# Recognizing a helical surface on a Leptonema DUF6883 protein

A protein surface that mixes small polar side chains, hydrocarbon and charge makes competing demands on a partner. Covering the hydrocarbon pushes water aside, but any polar group buried along with it needs a replacement for the water it loses. A nanobody (VHH) faced this problem on a DUF6883 domain-containing protein from Leptonema.

Target sequence: MNSPAKLPYGDRARIDDSKITDYLLSLSHPVGSGKARFFLALGYDTESLKASLLSLAIAGEVVHHEVSPYGEKYVVDGTIVSPRSKEAYIRTVWIIDRGEKWPRLVTAHPQEAK

Starting nanobody: QVQLQESGGGSVQPGGSLTLSCAASGYPLIILNTGWFRQAPGKENEGVAAIDAVGKTITYADSVKGRFTISRDNAKDTVYLRMNSLKPEDTAIYYCASVLVGQRFGSGSAYWGQGTQVTVSS

Here is the predicted structure of the unmutated complex.
């Protein structure tokens, strides 16, 4: 098997606060503003989104795993219940940099469930 | 895995006060929604108070509003239930329970403590 079922060391996952404030919840970010509209409409703020994404690092399932010279990339999907009690299926992308053990968040966005 | 350990139970007279503590280990509290539940003899388990992982959403059962206060200390990974004006009908085993943020309460997805007895009697 080339992919684990769960994100390795998901309980030690890290999210830089700037990933949340300057990208995922930033309406002015040129790439992330659509994601910001989505998460804000679900009622997220910085703390609640960080908590949900860290919990998804533990509870979500690996749907794609990619090894490269720069490290290992994991796509982790799962359902979350937002602060406004709405279910959403979320895709997250994590990377374990070469020489590191702990995954860090790259991005998150809504995904259609299969 | 998260482990939850309750403490602070005991016997008090009506009108007395107790503070229960729920210490979490394994996962930090910032990713857990946490609640207090109780089960009196011969009765079903009932929710008493709940606090979300970020401390912004707090709910109480009607029977305890104004008397009980739930709070959290993320530095200590501990959730508290301050119980004032205790009545005999508050007698029960009190359980701390947590679920990962973004997950629903249900069998198998929640983590439970072992319970602490609270007895309110003359």
């Amino acid at each position: 098997m080339n992919s684990p079922a769960k994100l390795p060391y998901g309980d030690r996952a890290r999210i830089d606060d700037s990933k949340i404030t300057d990208y995922l919840l930033s309406l002015s970010h040129p790439v992330g503003s659509g994601k910001a509209r989505f998460f804000l409409a679900l009622g997220y703020d910085t703390e609640s989104l960080k908590a949900s994404l860290l919990s998804l690092a533990i509870a979500g399932e690996v749907v794609h795993h990619e090894v490269s010279p720069y490290g290992e990339k994991y796509v982790v999907d799962g359902t979350i219940v937002s602060p406004r009690s709405k279910e959403a299926y979320i895709r997250t992308v994590w990377i374990i940099d070469r020489g590191e053990k702990w995954p860090r968040l790259v991005t998150a966005h809504p995904q259609e469930a299969k | 895995q998260v482990q939850l350990q309750e403490s602070g139970g005991g016997s008090v007279q009506p009108g007395g006060s107790l503070t229960l503590s729920c210490a979490a280990s394994g996962y930090p509290l910032i990713i857990l929604n946490t609640g207090w539940f109780r089960q009196a003899p011969g009765k079903e388990n009932e929710g008493v108070a709940a606090i979300d992982a970020v401390g912004k959403t707090i709910t109480y059962a009607d029977s305890v509003k104004g008397r009980f206060t739930i709070s959290r200390d993320n530095a200590k990974d501990t959730v508290y239930l301050r119980m004032n004006s205790l009545k005999p009908e508050d007698t029960a085993i009190y359980y701390c329970a947590s679920v990962l943020v973004g997950q629903r309460f249900g069998s198998g997805s929640a983590y439970w403590g072992q319970g602490t007895q609270v007895t309110v009697s003359s």

All structures and binding outcomes described here were computed rather than measured. In each round, a script made one or more swaps in the best design so far, and the variant was compared with that design. Numbering is sequential along each chain and follows no antibody scheme.

## The binding loops and the helix face

Round 1 combined Val54→Lys + Val101→Lys, in the binder's CDR2 and CDR3 loops, and was predicted to lower affinity. Both swaps replaced a compact hydrocarbon with a long, positively charged side chain. Neither the starting design nor the variant could be placed reliably on the target, so contacts could not explain the difference. Both valines stayed.

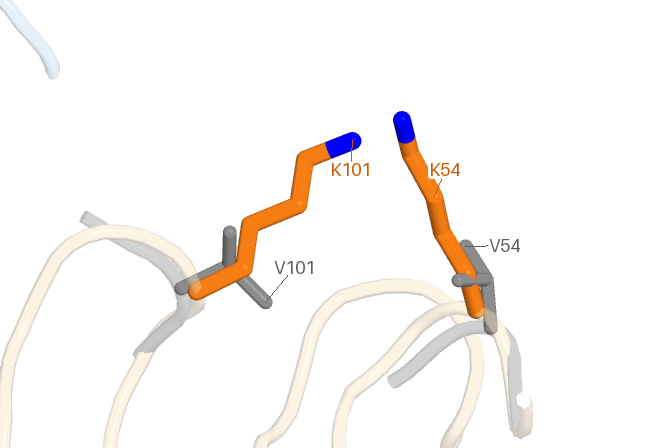
Val54→Lys + Val101→Lys, with the old binder laid onto the new pose, old side chains gray and new ones orange; target residues, blue elsewhere, are too distant to appear. Each close-up shows one of several predicted models, with close polar atoms joined by dashes; only those that persist from model to model count as bonds in the text.

In round 2, Ile31→Val in CDR1 probably improved binding. With this side chain shorter by a carbon, the previously uncertain model settled into a defined complex, in which Val31 rested against Leu54, Ser55 and Ile58 of the target helix. The smaller branched group may have fitted this largely hydrophobic patch more easily. Val31 was carried forward.

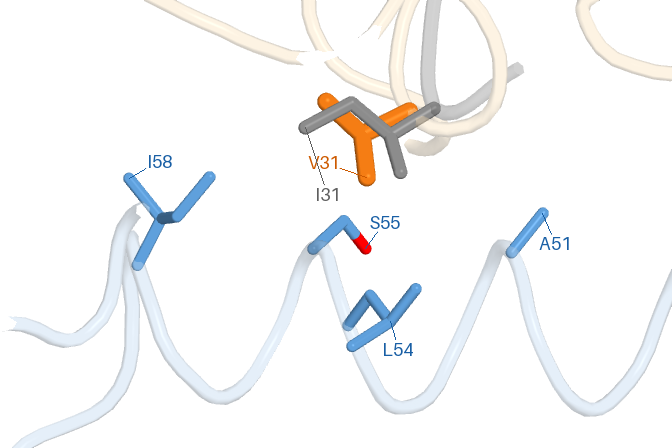
Ile31→Val beside target Ala51, Leu54, Ser55 and Ile58.

Following Leu100→Ile + Val101→Leu in round 3, the modelled complex was about equally stable. In CDR3, Leu100 had lain against target Ile58, whereas isoleucine only grazed Ile58 and Ser55. Binder Val101 had brushed target Ala51, Ser52 and Ser55, and leucine sat more firmly on Ala51. Loss and gain may have cancelled, and neither swap was kept.

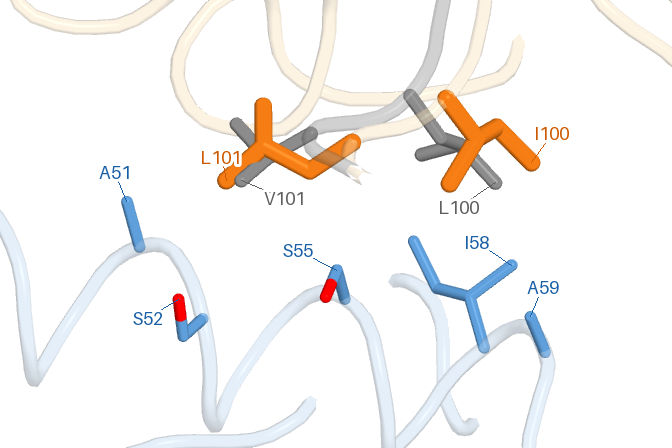
Leu100→Ile + Val101→Leu beside target Ala51, Ser52, Ser55 and Ile58.

## CDR2 and the acidic edge

Round 4 made Lys56→Phe in CDR2, and the variant was predicted to have much lower affinity. The lysine had formed a salt bridge with Asp45, in a target loop. Phenylalanine offered that carboxylate no countercharge, and the binder no longer had a dependable position. The charge pair appeared to be an anchor, and Lys56 stayed.

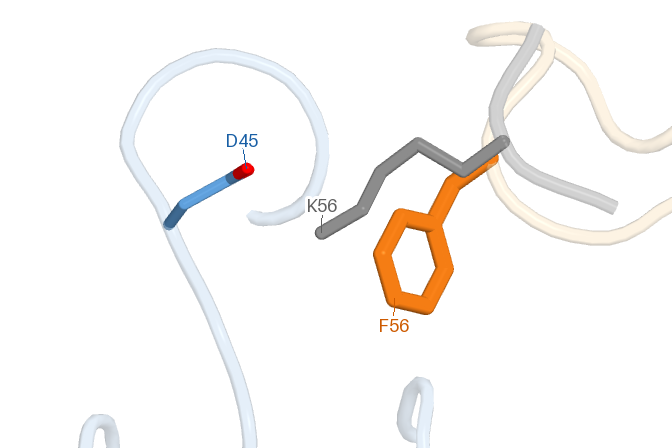
Lys56→Phe beside target Asp45.

In round 5, Val31→Leu + Val54→Ile + Gly55→Ser + Val101→Pro was expected to impair binding severely. Binder Val31 had covered its helix patch, Val54 had leaned on target Glu47, Val101 had skimmed the helix, and Gly55 had made no lasting contact. The variant gave no trustworthy complex, so no single swap could be blamed. All were discarded.

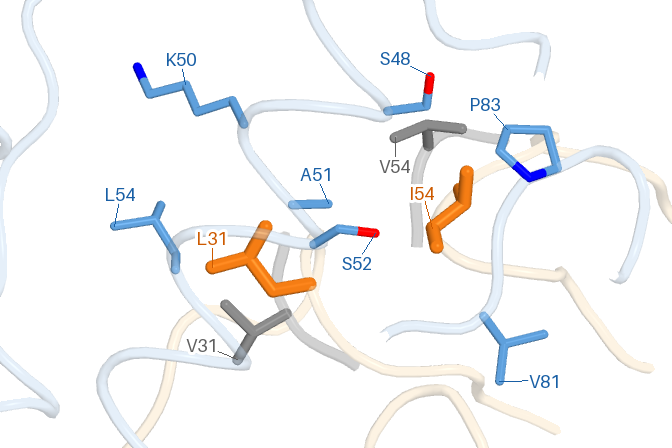
Val54→Ile + Val31→Leu laid onto the earlier design's pose, near target Ser48, Lys50, Ala51 and Leu54.

## CDR3 between helix and strand

Following Lys56→Arg + Gly102→Asn in round 6, the computed complex was far more stable. Arginine preserved the salt bridge to target Asp45. In CDR3, Gly102 had scarcely reached target Val81, but asparagine hydrogen-bonded to the target's backbone at Ser52 and Val81 and to its Ser52 and Ser55 side chains, while nestling against Ser52 and Ile80.

An amide both donates and accepts hydrogen bonds, which suited it to linking the helix with the adjacent strand. This network was the likelier source of the gain, although the swaps were not tested separately. Both were carried forward.

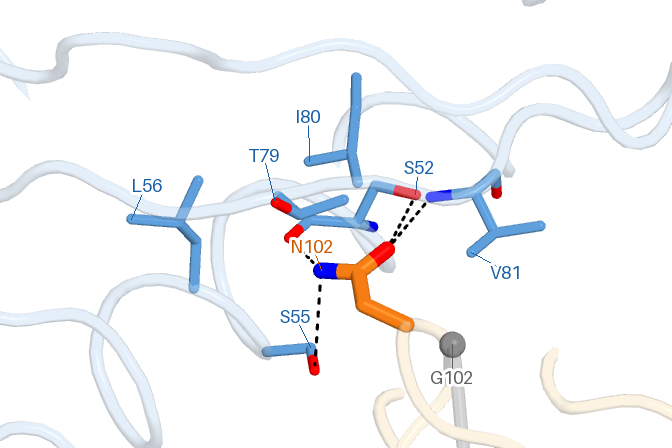
Gly102→Asn among target Ser52, Ser55, Ile80 and Val81.

Round 7 introduced Asn102→Gln, which was predicted to lower affinity. Glutamine carried the same amide one methylene farther out, yet of the whole network it retained only the hydrogen bond to target Ser55. Because hydrogen bonds depend on distance and angle, reach seemed to matter as much as the functional group. Asn102 stayed.

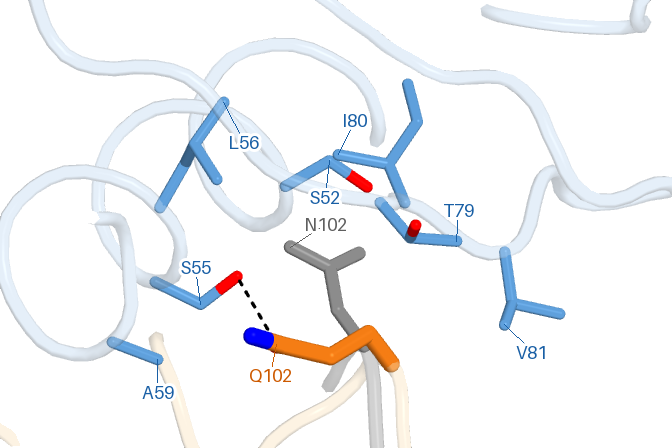
Asn102→Gln among target Ser52, Ser55, Ile80 and Val81.

## The rim of the interface

In round 8, Ala110→Val probably made little difference to binding. Neither side chain at this CDR3 position kept up any contact with the target, so the extra hydrocarbon had no target surface to cover. Alanine was retained.

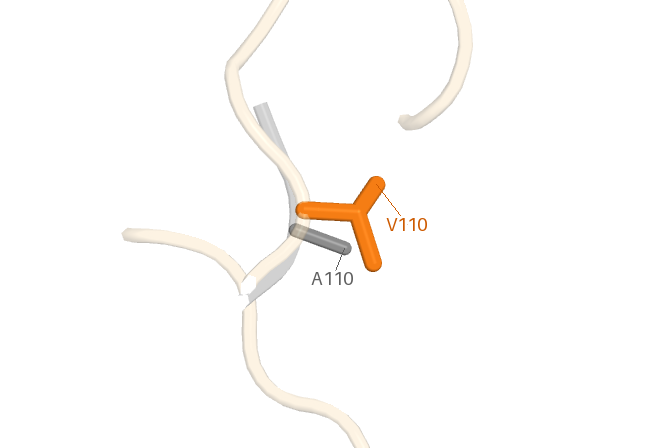
Ala110→Val, with no target residue near enough to be drawn.

Following Pro28→Gln in round 9, the modelled complex was about as stable as before. The CDR1 proline had lightly touched Asp11 in a target loop, and glutamine made no persistent contact. That touch apparently contributed little, and the best design so far kept Pro28.

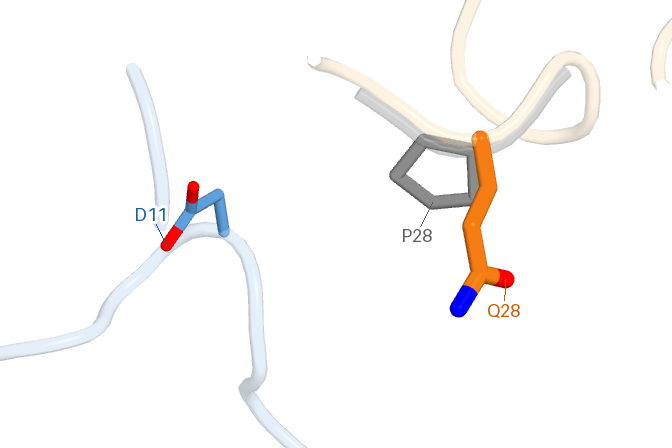
Pro28→Gln near target Asp11.

## The central helix and its flanks

Round 10 combined Tyr27→Trp + Leu100→Ile + Asn102→Met + Arg104→Ser, and its computed affinity was lower. Binder Tyr27 had rested on target Asp11 and Ile58, and tryptophan kept only Ile58. Binder Ile100 lay against target Ser55 as well as Ile58, Ser104 gave up arginine's faint contacts with target Val81 and Glu87, and the unchanged Ile30 settled onto target Ala51.

Met102 met target Ser55, Leu56 and Ala59 but made none of asparagine's hydrogen bonds. The new packing plausibly failed to repay that loss, though the other swaps may have contributed. None was kept.

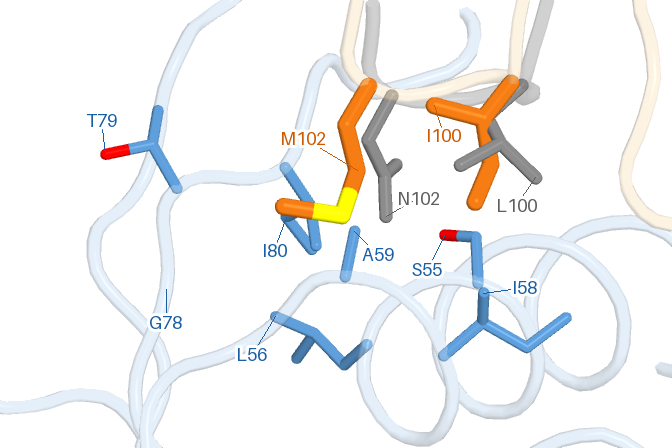
Asn102→Met + Leu100→Ile beside target Ser55, Leu56, Ile58 and Ala59.

In round 11, Ile30→Met + Arg56→Asn + Asn102→Asp + Arg104→Gly was predicted to impair binding greatly. Binder Ile30 and Arg104 had been marginal contacts, whereas Arg56 and Asn102 had supplied the salt bridge and the hydrogen-bond network. No reliable complex emerged. By inference, the costs included the lost positive charge and aspartate's inability to donate hydrogen bonds as an amide does. The variant was dropped.

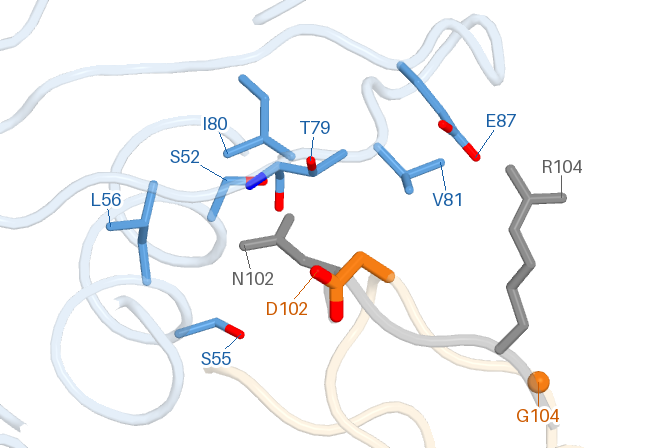
Asn102→Asp + Arg104→Gly laid onto the earlier design's pose, near target Ser52, Ser55, Val81 and Glu87.

Following Val31→Ser in round 12, the modelled complex was far less stable. Serine still met target Ser55 but lost Leu54 and Ile58, and closer packing of binder Ile30 on target Ala51 did not compensate. Since valine had also outperformed isoleucine, this position seemed to need both hydrophobic character and a particular size. Val31 stayed.

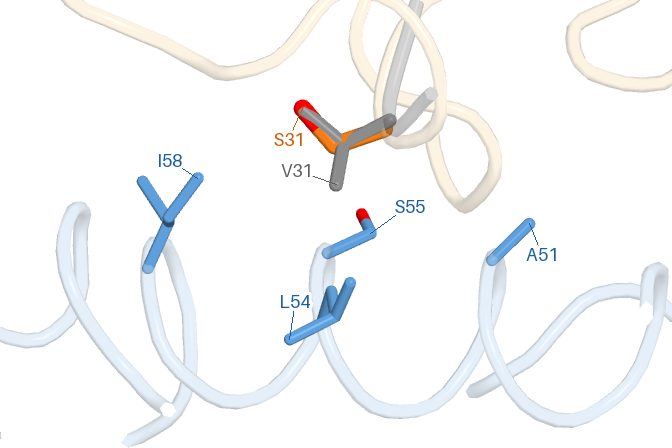
Val31→Ser beside target Ala51, Leu54, Ser55 and Ile58.

Round 13 paired Val54→Tyr + Leu100→Tyr, and the predicted affinity fell sharply. The valine had lain against target Glu47 and the leucine against target Ile58. With tyrosines in their place, the binder's position became uncertain. One or both rings may have been too bulky for the space, and the pair was rejected.

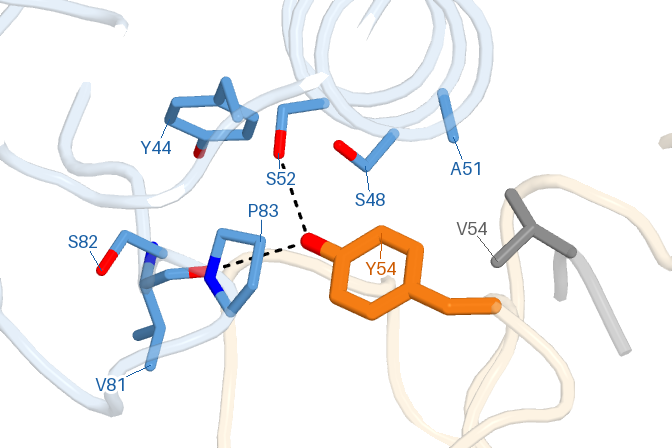
Val54→Tyr near target Tyr44, Ser48, Ala51, Ser52 and Val81.

In round 14, Val101→Pro probably impaired binding severely. In the best design so far, this valine sat against target Ala51 and Ser52, but proline left no well-defined complex. Proline restricts the backbone and lacks an amide hydrogen, so it may have distorted CDR3 immediately beside binder Asn102. Val101 stayed.

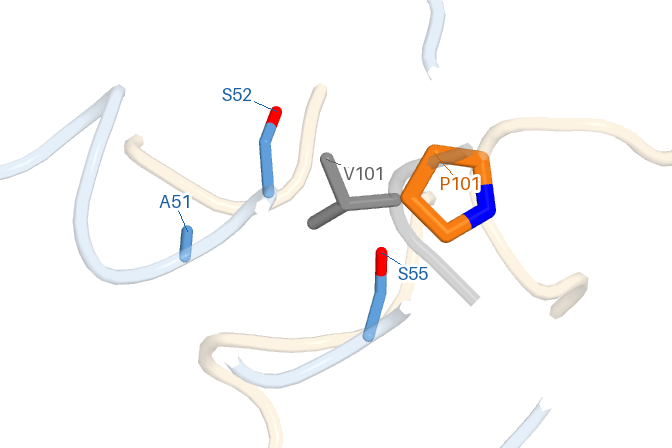
Val101→Pro beside target Ala51, Ser52 and Ser55.

Following Pro28→Tyr + Val31→Trp + Arg56→Asn + Leu100→Ser in round 15, the computed complex was much less stable. The swaps put a large ring where binder Val31 had fitted the helix, removed the charge facing target Asp45, withdrew hydrocarbon from target Ile58 and replaced a peripheral proline. The variant could not be positioned with confidence, which left the individual effects unresolved. It was discarded.

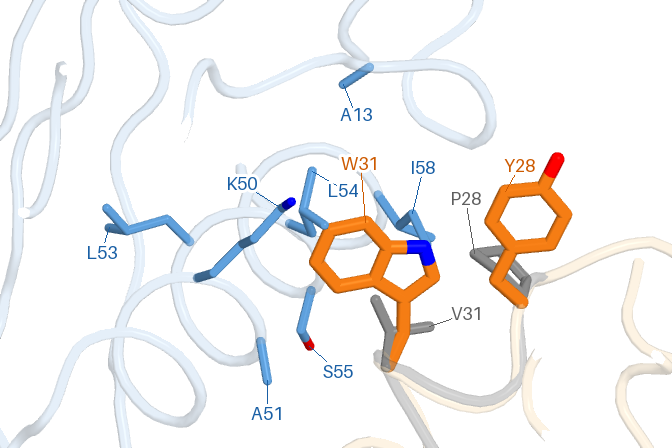
Val31→Trp + Pro28→Tyr laid onto the earlier design's pose, near target Ala13, Ala51, Leu54 and Ile58.

## Contacts along the length of the helix

Round 16 combined Gly26→Ile + Val54→Ile + Gln103→Tyr + Ser109→Asn and was predicted to enhance affinity. Binder Ile54 kept valine's contact with target Glu47 and extended to Ser48. At the other end of the helix, binder Tyr103 lay against target Ala59, which glutamine had only grazed. Binder position 26 still just brushed target Asp11, and position 109 remained out of steady contact.

The unchanged Val101 also gained a backbone hydrogen bond to target Ser55. Fuller packing at both ends may have seated the binder better, although no swap was isolated. All four were carried forward.

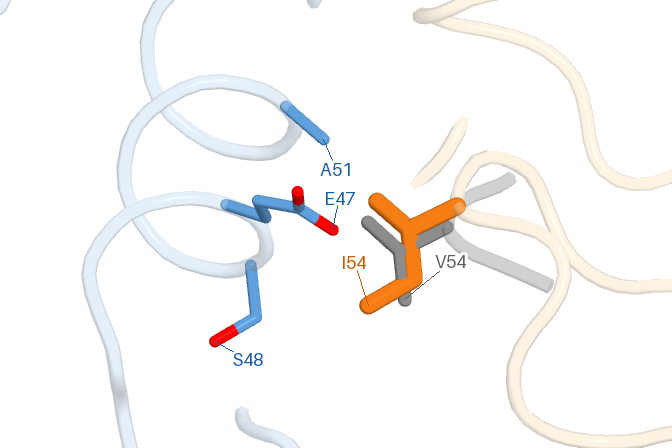
Val54→Ile beside target Glu47, Ser48 and Ala51.

In round 17, Val31→Phe + Leu100→Met + Val101→Ala + Tyr103→Ile was expected to weaken binding greatly. The replaced residues had together covered the target helix from Ala51 to Ala59, and the variant had no dependable placement. Every new side chain was hydrophobic, which suggested that this surface required a matching shape as well as nonpolar chemistry. None was kept.

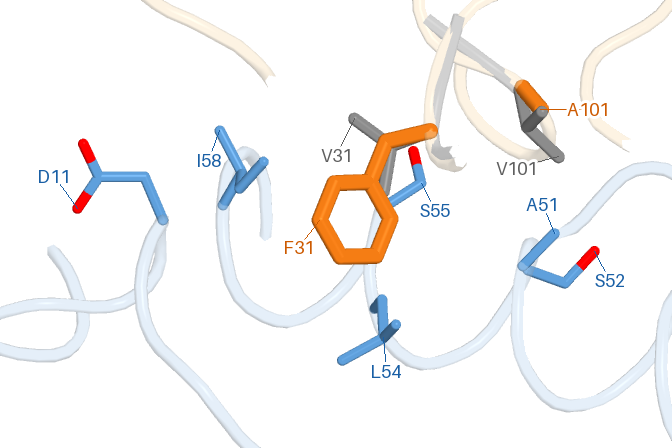
Val31→Phe + Val101→Ala laid onto the earlier design's pose, near target Ala51, Ser52, Leu54, Ser55 and Ile58.

Following Ile26→Phe + Arg56→Ser in round 18, the modelled complex was far less stable. Phenylalanine, like isoleucine, merely skimmed target Asp11. Binder Arg56 had by now formed salt bridges with target Asp45 and Glu47, and serine held on to neither.

The changes spread across the interface. Binder Val31 lost its packing on target Ile58, Val101 its hydrogen bond to target Ser55, and Asn102 its bond to the backbone of target Ser52. Binder Arg104 gained packing on target Val81 and a hydrogen bond to the backbone of target Ser85, without making up the loss. The missing charge was the likelier cause, in keeping with round 4, and both swaps were rejected.

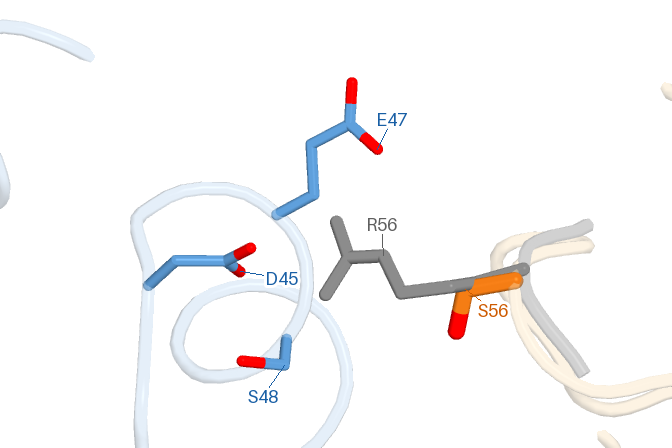
Arg56→Ser beside target Asp45, Glu47 and Ser48.

## The interface as a whole

The best design overall came from round 16 and differed from the start by Gly26→Ile + Ile31→Val + Val54→Ile + Lys56→Arg + Gly102→Asn + Gln103→Tyr + Ser109→Asn. It was predicted to bind far better than the starting nanobody, with moderate confidence in the modelled interface.

Final nanobody: QVQLQESGGGSVQPGGSLTLSCAASIYPLIVLNTGWFRQAPGKENEGVAAIDAIGRTITYADSVKGRFTISRDNAKDTVYLRMNSLKPEDTAIYYCASVLVNYRFGSGNAYWGQGTQVTVSS

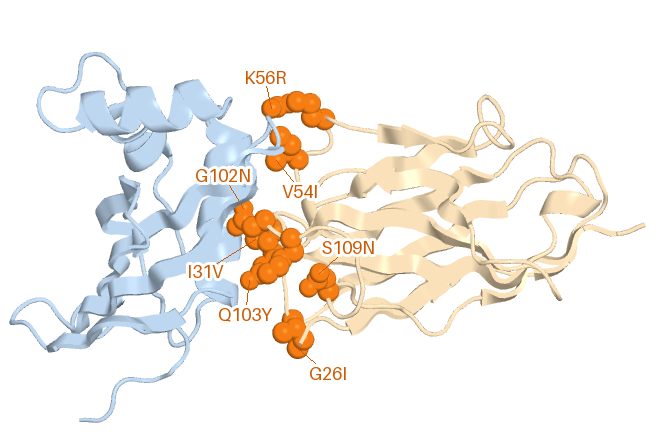
The whole final complex, with the target pale blue, the binder pale orange and the side chains that differ from the start as orange spheres.

The predictions favored a binder that laid closely fitted hydrocarbon along the target helix and secured it with polar anchors. Binder position 56 called for a positive side chain, lysine or arginine, opposite target Asp45, and arginine also reached Glu47. Binder position 102 was best served by asparagine, whose short amide linked target Ser52 and Ser55 to the strand at Val81.

For packing, the models preferred valine at binder position 31, against target Leu54, Ser55 and Ile58. Binder Tyr27 and Leu100 also covered Ile58, while Val101 lay over target Ala51 and Ser52, and a modest aliphatic exchange at positions 100 and 101 was tolerated. Binder Ile54 and Tyr103 covered the ends of the helix, although their separate contributions remained unknown.

The predictions argued against a neutral residue at binder position 56, a longer amide at 102, serine at 31 and proline at 101. Less directly, since they appeared only in combinations, they also disfavored large side chains at 31, tyrosines at 54 and 100, and methionine or aspartate at 102. Single swaps at the rim, at positions 28 and 110, offered no predicted gain.